A nanobody on the helical face of a mycobacterial protein

The target is a DUF732 domain-containing protein from Mycobacterium asiaticum, and the binder is a nanobody, a single antibody domain that meets its target mainly through three loops, CDR1, CDR2 and CDR3. The surface it covers is mostly helical, with a short stretch of loop at one edge. Part of it is greasy and aromatic, part is polar, and charges of both signs sit around the greasy part. A binder here has to bury the first, satisfy the second and match the third.

Target sequence: MTLQDHNYTKWLSESGVNYQGRVSTQWMIDQAHTTCSMLDQDPTPATYQATMARLVGGPGNFTQQEAKSTVYAAIQTYCHNHISLVFG

Starting nanobody sequence: QVQLVESGGGLVQAGGSLRLSCAASGFTSSHDLMRWYRQAPGKEREWVAAIVSVLDSTYYADSVKGRFTISRDNAKNTVYLQMNSLKPEDTAVYYCNVLGSSGGVGLTDYWGQGTQVTVSA

The predicted pose of the binder on its target:
Amino acid sequence: MTLQDHNYTKWLSESGVNYQGRVSTQWMIDQAHTTCSMLDQDPTPATYQATMARLVGGPGNFTQQEAKSTVYAAIQTYCHNHISLVFG
Amino acid sequence: QVQLVESGGGLVQAGGSLRLSCAASGFTSSHDLMRWYRQAPGKEREWVAAIVSVLDSTYYADSVKGRFTISRDNAKNTVYLQMNSLKPEDTAVYYCNVLGSSGGVGLTDYWGQGTQVTVSA
């Protein structure tokens, strides 16, 4: 795990996103990169909403609040050039 | 238990200045995102400025860059929006927003009541 990966998992914990027991830490990191790849390809509000919807509908059974927090953490950690999409 | 208290709105002449305040309480996460939005009559609400509470990193909409400054007093957990060189098109209800946690799972959007800013020609 990279230093960025440690910062990401720390951010998730401090935001109250407890994914342990539902999905692996590596799965969470992989989804963060998927989030960034989606936004790199199409940096629009619709794609931002889709990144959250993928998590809600995925294997982790994330709530809307958890998904929003997770995507915020992912963007801030791995692709902060997209952070304005979080602002709305 | 979460509370956002906005203040500082009013009537001002074009070219003038106002300072908005948003006092936030009841939040438990250090990763809160504090933002200002505005909504003019008949228009959709638009984002104005943002600050990440722990990093003091600031962000602005293009329409306000160079005129507005967001800042935070960490000791008071209060965010400010200094609005200079005000124009009639800045007239709107300004809303404070916090993406934060009150001890629950994940972060939630919390909104203030809004404060009216009116800029006369």

Residues are numbered sequentially along each chain as shown. Everything below, structures and binding effects alike, is computed; nothing was measured in a laboratory.

In the starting model, the binder's L33, R35, Y37, W47, A50 and Y59 gather around the target's F87, with I83, V86 and Y72 close by. CDR3 runs along the target's S15, Q65, E66, K68, S69 and Y72, and the binder's H31 reaches W11 and E14. This design is the first reference. Each step changes the current reference, and a variant replaces it only if it is predicted to bind better.

Step one is D to Y at position 109, in CDR3. The variant's affinity probably sinks far below the reference. In the reference, the binder's D109 forms a salt bridge with the target's K68. The model gives no trustworthy placement for Y109, so its new contacts are unknown. A likely reason is that neutral tyrosine cannot replace the negative charge facing a lysine. The reference stays.

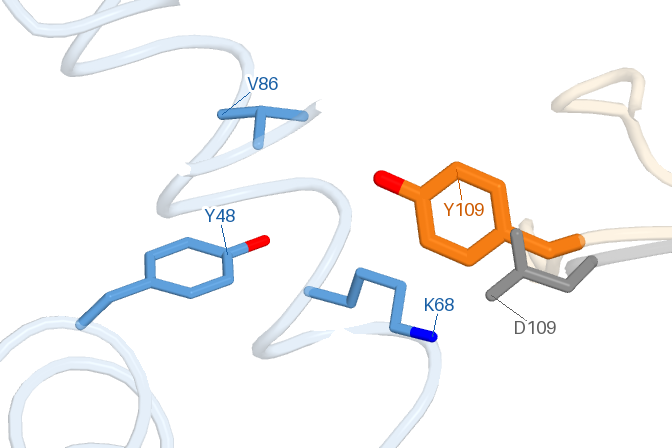
D to Y at position 109, laid onto the earlier design's pose, near the target's Y48, K68 and V86; old side chain gray, new one orange, target residues blue. The close-ups each come from a single predicted structure, whose polar contacts are dashed; the text counts only contacts that most of the models share.

Step two combines three substitutions: Y to K at position 59, L to I at position 99 and L to I at position 107. Regarding the target, this variant is predicted to be a much worse binder than the reference. The binder's Y59 lies against I83 and F87, L99 against K68 and Y72, and L107 against S15, S69 and Y72, with a backbone hydrogen bond to S69. None of the replacements is placed reliably. Lysine is probably a poor substitute for an aromatic ring beside I83 and F87, but the three effects cannot be separated. The reference is unchanged.

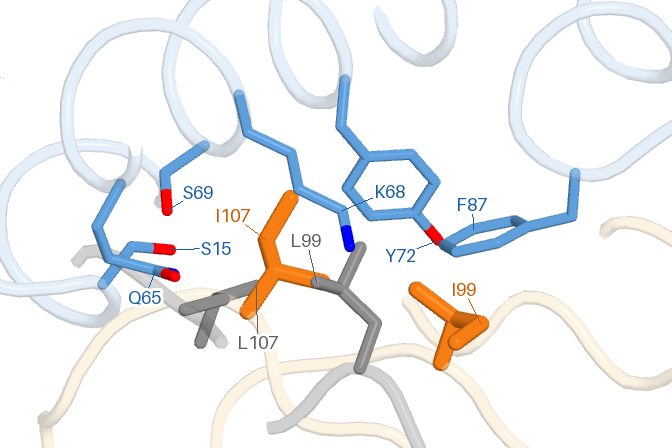
L to I at positions 107 and 99, with the target's S15, Q65, K68, S69, Y72 and F87.

Step three is G to E at position 106, in CDR3. Swapped into the reference, the change is predicted to impair binding severely. G106 pairs backbone to backbone with the target's S15, a contact that needs no side chain. The pose of E106 is too uncertain to read. Glutamate brings bulk and charge where glycine has neither, which may disturb that close approach. The substitution is dropped.

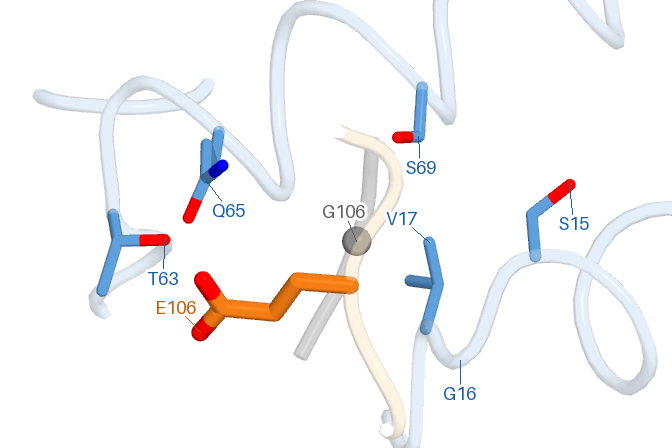
G to E at position 106, with the target's S15, G16, V17, T63, Q65 and S69.

Step four is L to Y at position 107. It would seem, from the predictions, that this leaves affinity for the target lower. L107 rests on the target's S15, S69 and Y72 while its backbone hydrogen-bonds to S69. The model does not settle on a position for Y107. Tyrosine is larger than leucine and carries a polar hydroxyl, so it may not fit the space leucine fills. The reference keeps L107.

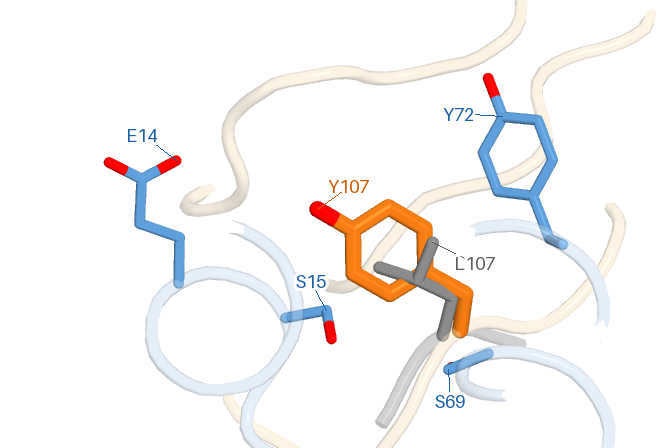
L to Y at position 107, with the target's E14, S15, S69 and Y72.

Step five combines H to A at position 31, V to G at position 105 and L to E at position 107. The triple variant's predicted grip on the target is much looser than before. In the reference, H31 packs against W11 and E14 and hydrogen-bonds to E14, V105 touches E66, and L107 makes the contacts already described. The new contacts cannot be read with confidence. Glutamate at 107 probably suits the place of a greasy leucine badly, though this step does not isolate it. None of the three is kept.

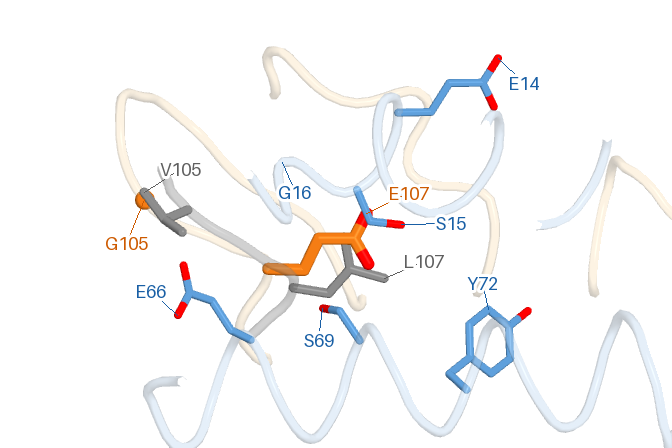
L to E at position 107 and V to G at position 105, with the target's E14, S15, G16, E66, S69 and Y72.

Step six combines R to N at position 35, A to H at position 50 and D to G at position 109. Together they are a large predicted loss for binding. R35 reaches up from CDR1 so that its side chain hydrogen-bonds to the backbone of V86 and F87 while also packing on F87. A50 packs on F87 too, and D109 holds K68. The variant's pose is unreliable. Glycine at 109 removes the charge that pairs with K68, a plausible part of the loss, but the shares of the three remain unknown. The reference stands.

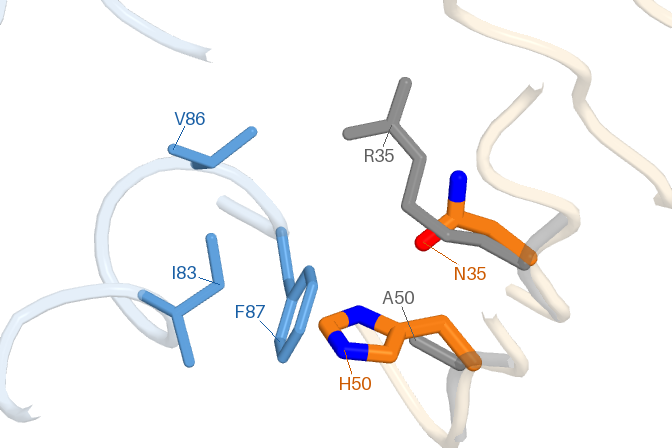
A to H at position 50 and R to N at position 35, laid onto the earlier design's pose, with the target's I83, V86 and F87.

Step seven is S to R at position 30, in CDR1. The variant's affinity probably rises above the reference. S30 has no steady contact with the target. R30 forms a salt bridge with E14, although it also sits near K10, which carries the same positive charge. Elsewhere, the binder's V52 now packs on F87. The likely reason for the gain is that the attraction to E14 outweighs the repulsion from K10. This variant becomes the new reference.

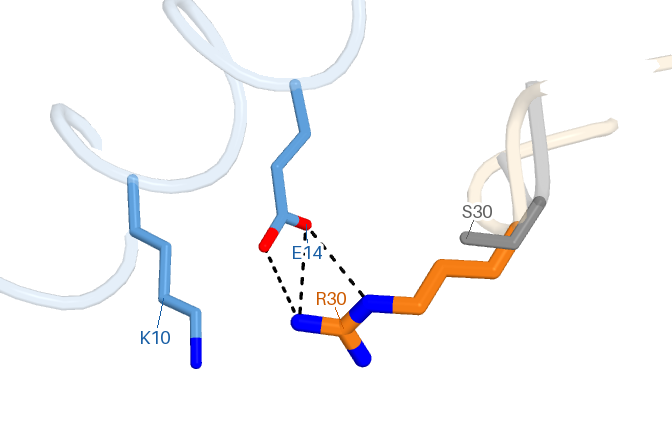
S to R at position 30, with the target's K10 and E14.

Step eight is G to P at position 104, in CDR3. Regarding the target, the variant is predicted to be a much worse binder than the reference. G104 only grazes S15 and G16, and P104 has no dependable placement, so the contacts do not explain so large a drop. Proline is far more rigid than glycine, and the loop may no longer take the shape it needs. The reference still carries G104.

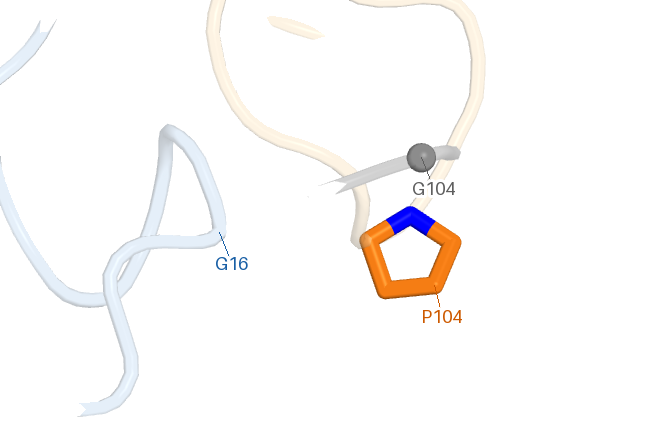
G to P at position 104, laid onto the earlier design's pose, with the target's G16.

Step nine is L to Y at position 33, in CDR1. Swapped into the reference, the change is predicted to impair binding greatly. L33 packs between the target's Y72 and F87. Where Y33 would go is unclear in the model. The extra size and the polar hydroxyl probably fit poorly in a greasy spot that leucine already fills. L33 stays.

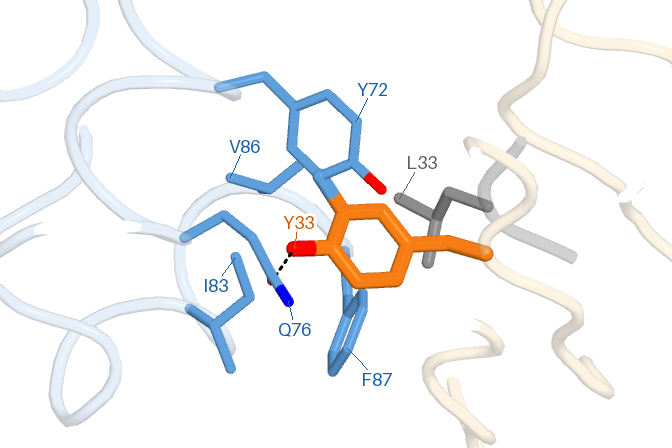
L to Y at position 33, with the target's Y72, Q76, I83, V86 and F87.

Step ten is L to F at position 107. It would seem, in the predictions, that this leaves affinity for the target much lower. L107 still packs on S15, S69 and Y72 and hydrogen-bonds to S69 through its backbone; F107 has no pose that can be trusted. Phenylalanine is greasy like leucine, so greasiness alone is evidently not enough, and the size of the ring is the likelier problem. The reference does not change.

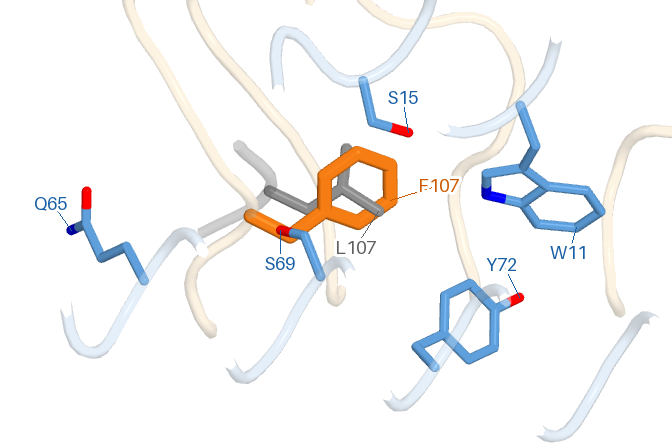
L to F at position 107, with the target's W11, S15, Q65, S69 and Y72.

Step eleven is L to Y at position 99, in CDR3. The variant's predicted grip on the target is looser than before. Here the new contacts can be read. Y99 keeps the packing on K68 and Y72 and adds hydrogen bonds to S69, to both its side chain and its backbone, while H31 gains a backbone hydrogen bond to Y72. In exchange, V52 leaves F87, V105 leaves E66, and G106 loses its backbone pairing with G16. The local gains probably do not repay those losses. L99 remains in the reference.

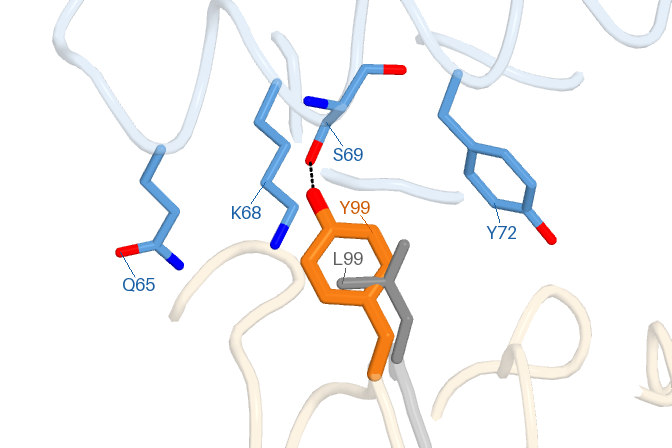
L to Y at position 99, with the target's Q65, K68, S69 and Y72.

Step twelve combines R to E at position 30, R to Y at position 35 and L to I at position 55. Together they are a large predicted loss for binding. R30 pairs with E14, R35 holds the backbone of V86 and F87, and L55, in CDR2, packs on Q76 and H80. No replacement has a settled pose. Glutamate at 30 would probably repel E14, but the step cannot say how much each change costs. The reference is kept.

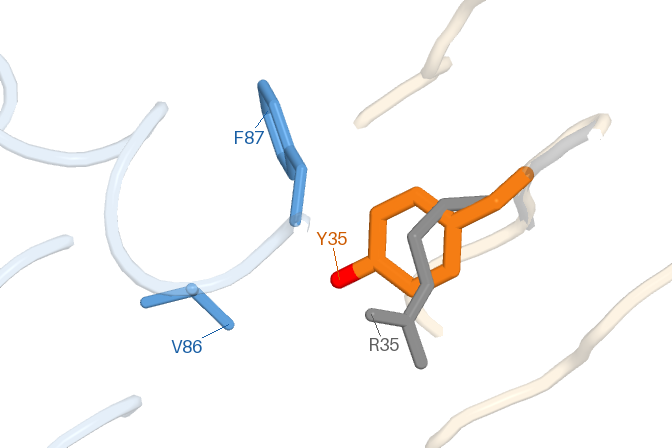
R to Y at position 35, laid onto the earlier design's pose, with the target's V86 and F87.

Step thirteen combines D to N at position 32, L to Y at position 55 and L to Y at position 107. The variant's affinity probably sinks far below the reference. D32 makes only slight contact with Y72, L55 packs on Q76 and H80, and L107 sits on S15, S69 and Y72. The modelled contacts of the new residues are not reliable. Tyrosine at 107 also lowers predicted binding when tried alone, so it may contribute here. Nothing is carried forward.

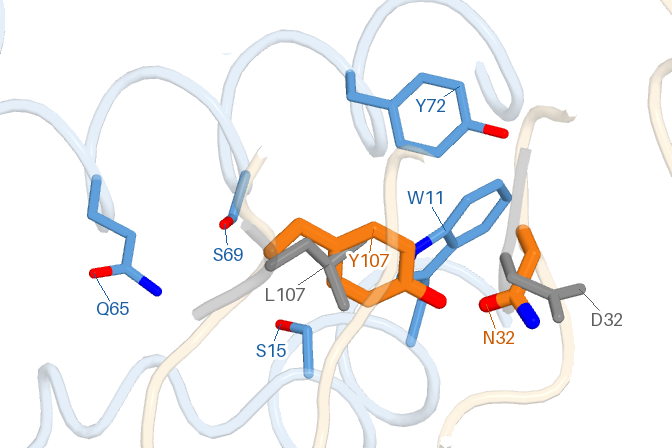
L to Y at position 107 and D to N at position 32, with the target's W11, S15, Q65, S69 and Y72.

Step fourteen is V to G at position 105, this time alone. Regarding the target, the variant is predicted to be a better binder than the reference. V105 packs on E66 and hydrogen-bonds to Q65 through its backbone. G105 gives up the packing, keeps the bond to Q65 and pairs backbone to backbone with G16. S102 now hydrogen-bonds to Q65 and V52 packs on Y72, while L107 leaves S69. A greasy valine probably gains little from a charged glutamate, so losing it costs little. This variant is the new reference.

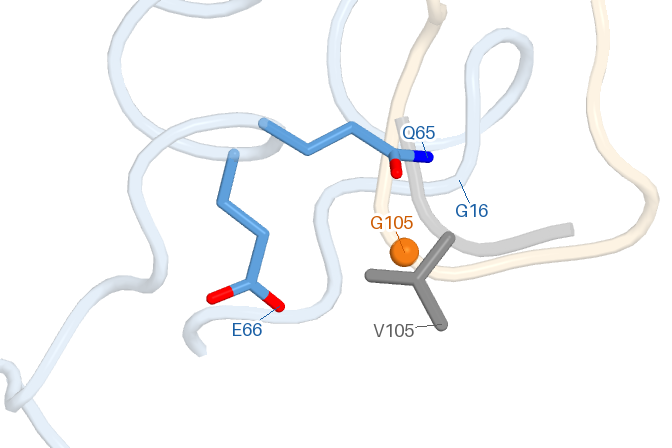
V to G at position 105, with the target's G16, Q65 and E66.

Step fifteen returns to G to P at position 104, now in the new reference. Swapped in, the change is again predicted to impair binding severely. G104 hydrogen-bonds to Q65 through its backbone; P104 loses that bond and only brushes G16. H31 gains a backbone hydrogen bond to Y72 and T108 one to Q65, but V52 leaves Y72, V54 leaves Q76 and S102 leaves Q65. Proline's rigidity is again the likely cause. G104 stays.

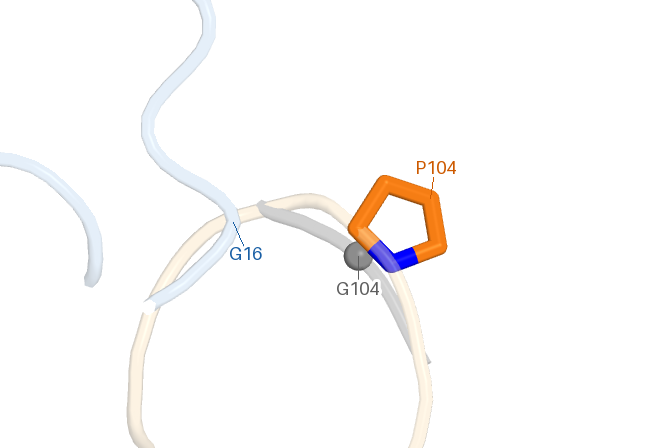
G to P at position 104, with the target's G16.

Step sixteen is Y to P at position 59, in CDR2. It would seem, as modelled, that this leaves affinity for the target much lower. Y59 packs on I83 and F87, and the position of P59 is uncertain. Proline has no aromatic ring to lay against those greasy residues, which probably accounts for much of the loss. The reference keeps Y59.

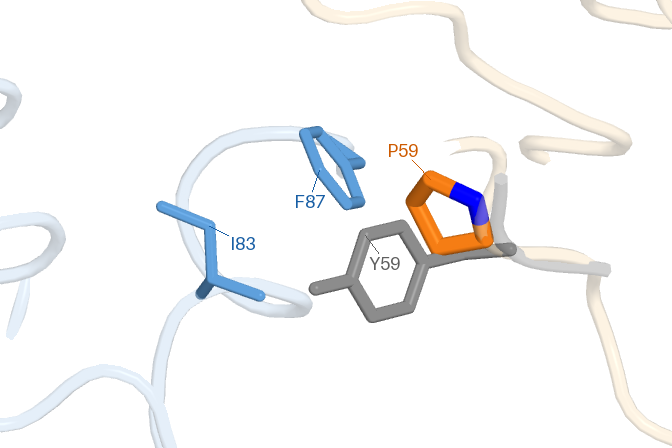
Y to P at position 59, with the target's I83 and F87.

Step seventeen combines H to M at position 31, V to L at position 54 and L to F at position 99. The variant's predicted grip on the target is much tighter than before. M31 gives up H31's contacts with W11 and E14, and L54 keeps Q76 but leaves W11. F99 packs on K68 as well as Y72, where L99 had only Y72. Around them, D32 packs on W11 and makes a backbone hydrogen bond to Y72, and L55 packs on H80. R30 is no longer crowded by K10, though R35 loses its bond to F87's backbone and V52 leaves Y72. The broader aromatic contact of F99 is a plausible source of the gain, but the three substitutions are not separated. All three are carried forward.

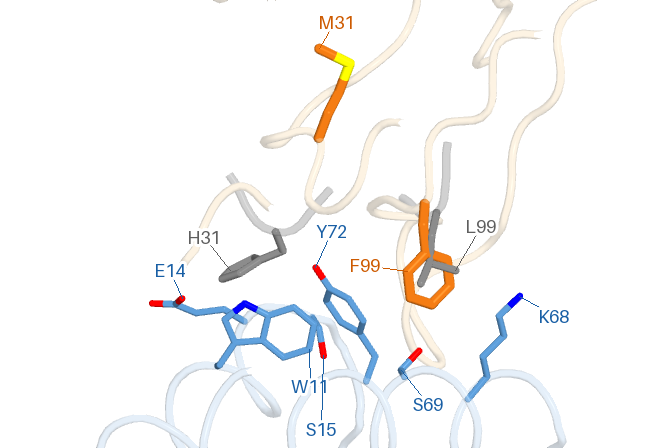
L to F at position 99 and H to M at position 31, with the target's W11, E14, S15, K68, S69 and Y72.

This is the best design overall, predicted to bind far better than the starting nanobody. It differs from it by R30, M31, L54, F99 and G105.

Best design sequence: QVQLVESGGGLVQAGGSLRLSCAASGFTSRMDLMRWYRQAPGKEREWVAAIVSLLDSTYYADSVKGRFTISRDNAKNTVYLQMNSLKPEDTAVYYCNVFGSSGGGGLTDYWGQGTQVTVSA

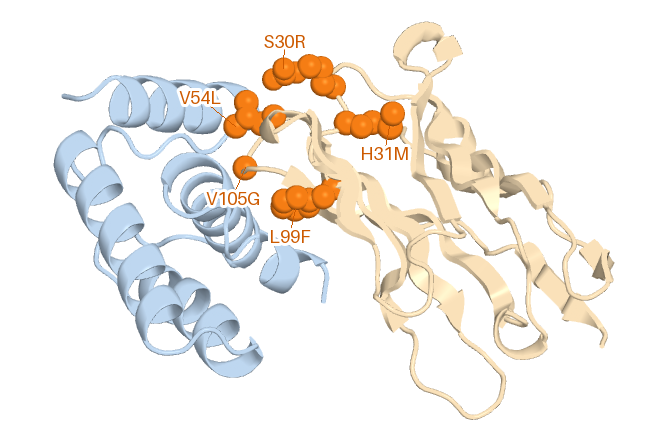
The whole complex, target pale blue and binder pale orange, with the side chains that differ from the start as orange spheres.

What does this target want from a binder? Around F87 the predictions favor a greasy, well-filled contact: leucine at 33 and tyrosine at 59, beside W47 and A50. Tyrosine at 33 and proline at 59 each fail alone. R35 adds a side-chain hydrogen bond to the target's backbone, and both variants that replace it do badly, though always in company. Near E14, a positive charge at 30 is favored. Near K68, a negative charge at 109 is favored, and tyrosine there is costly.

CDR3 needs the most care. Position 107 wants leucine: tyrosine and phenylalanine fail alone, and isoleucine and glutamate appear only in combinations that fail. Position 99 tolerates less polarity than its neighbors suggest, since tyrosine loses despite new hydrogen bonds, while phenylalanine arrives with a large gain it shares with two other changes. Glycine is favored at 104, 105 and 106, where the chain runs close to G16 and Q65; proline at 104 and glutamate at 106 are best avoided. The broader lesson is to judge a substitution by the whole interface, because a new contact in one place can be paid for in another.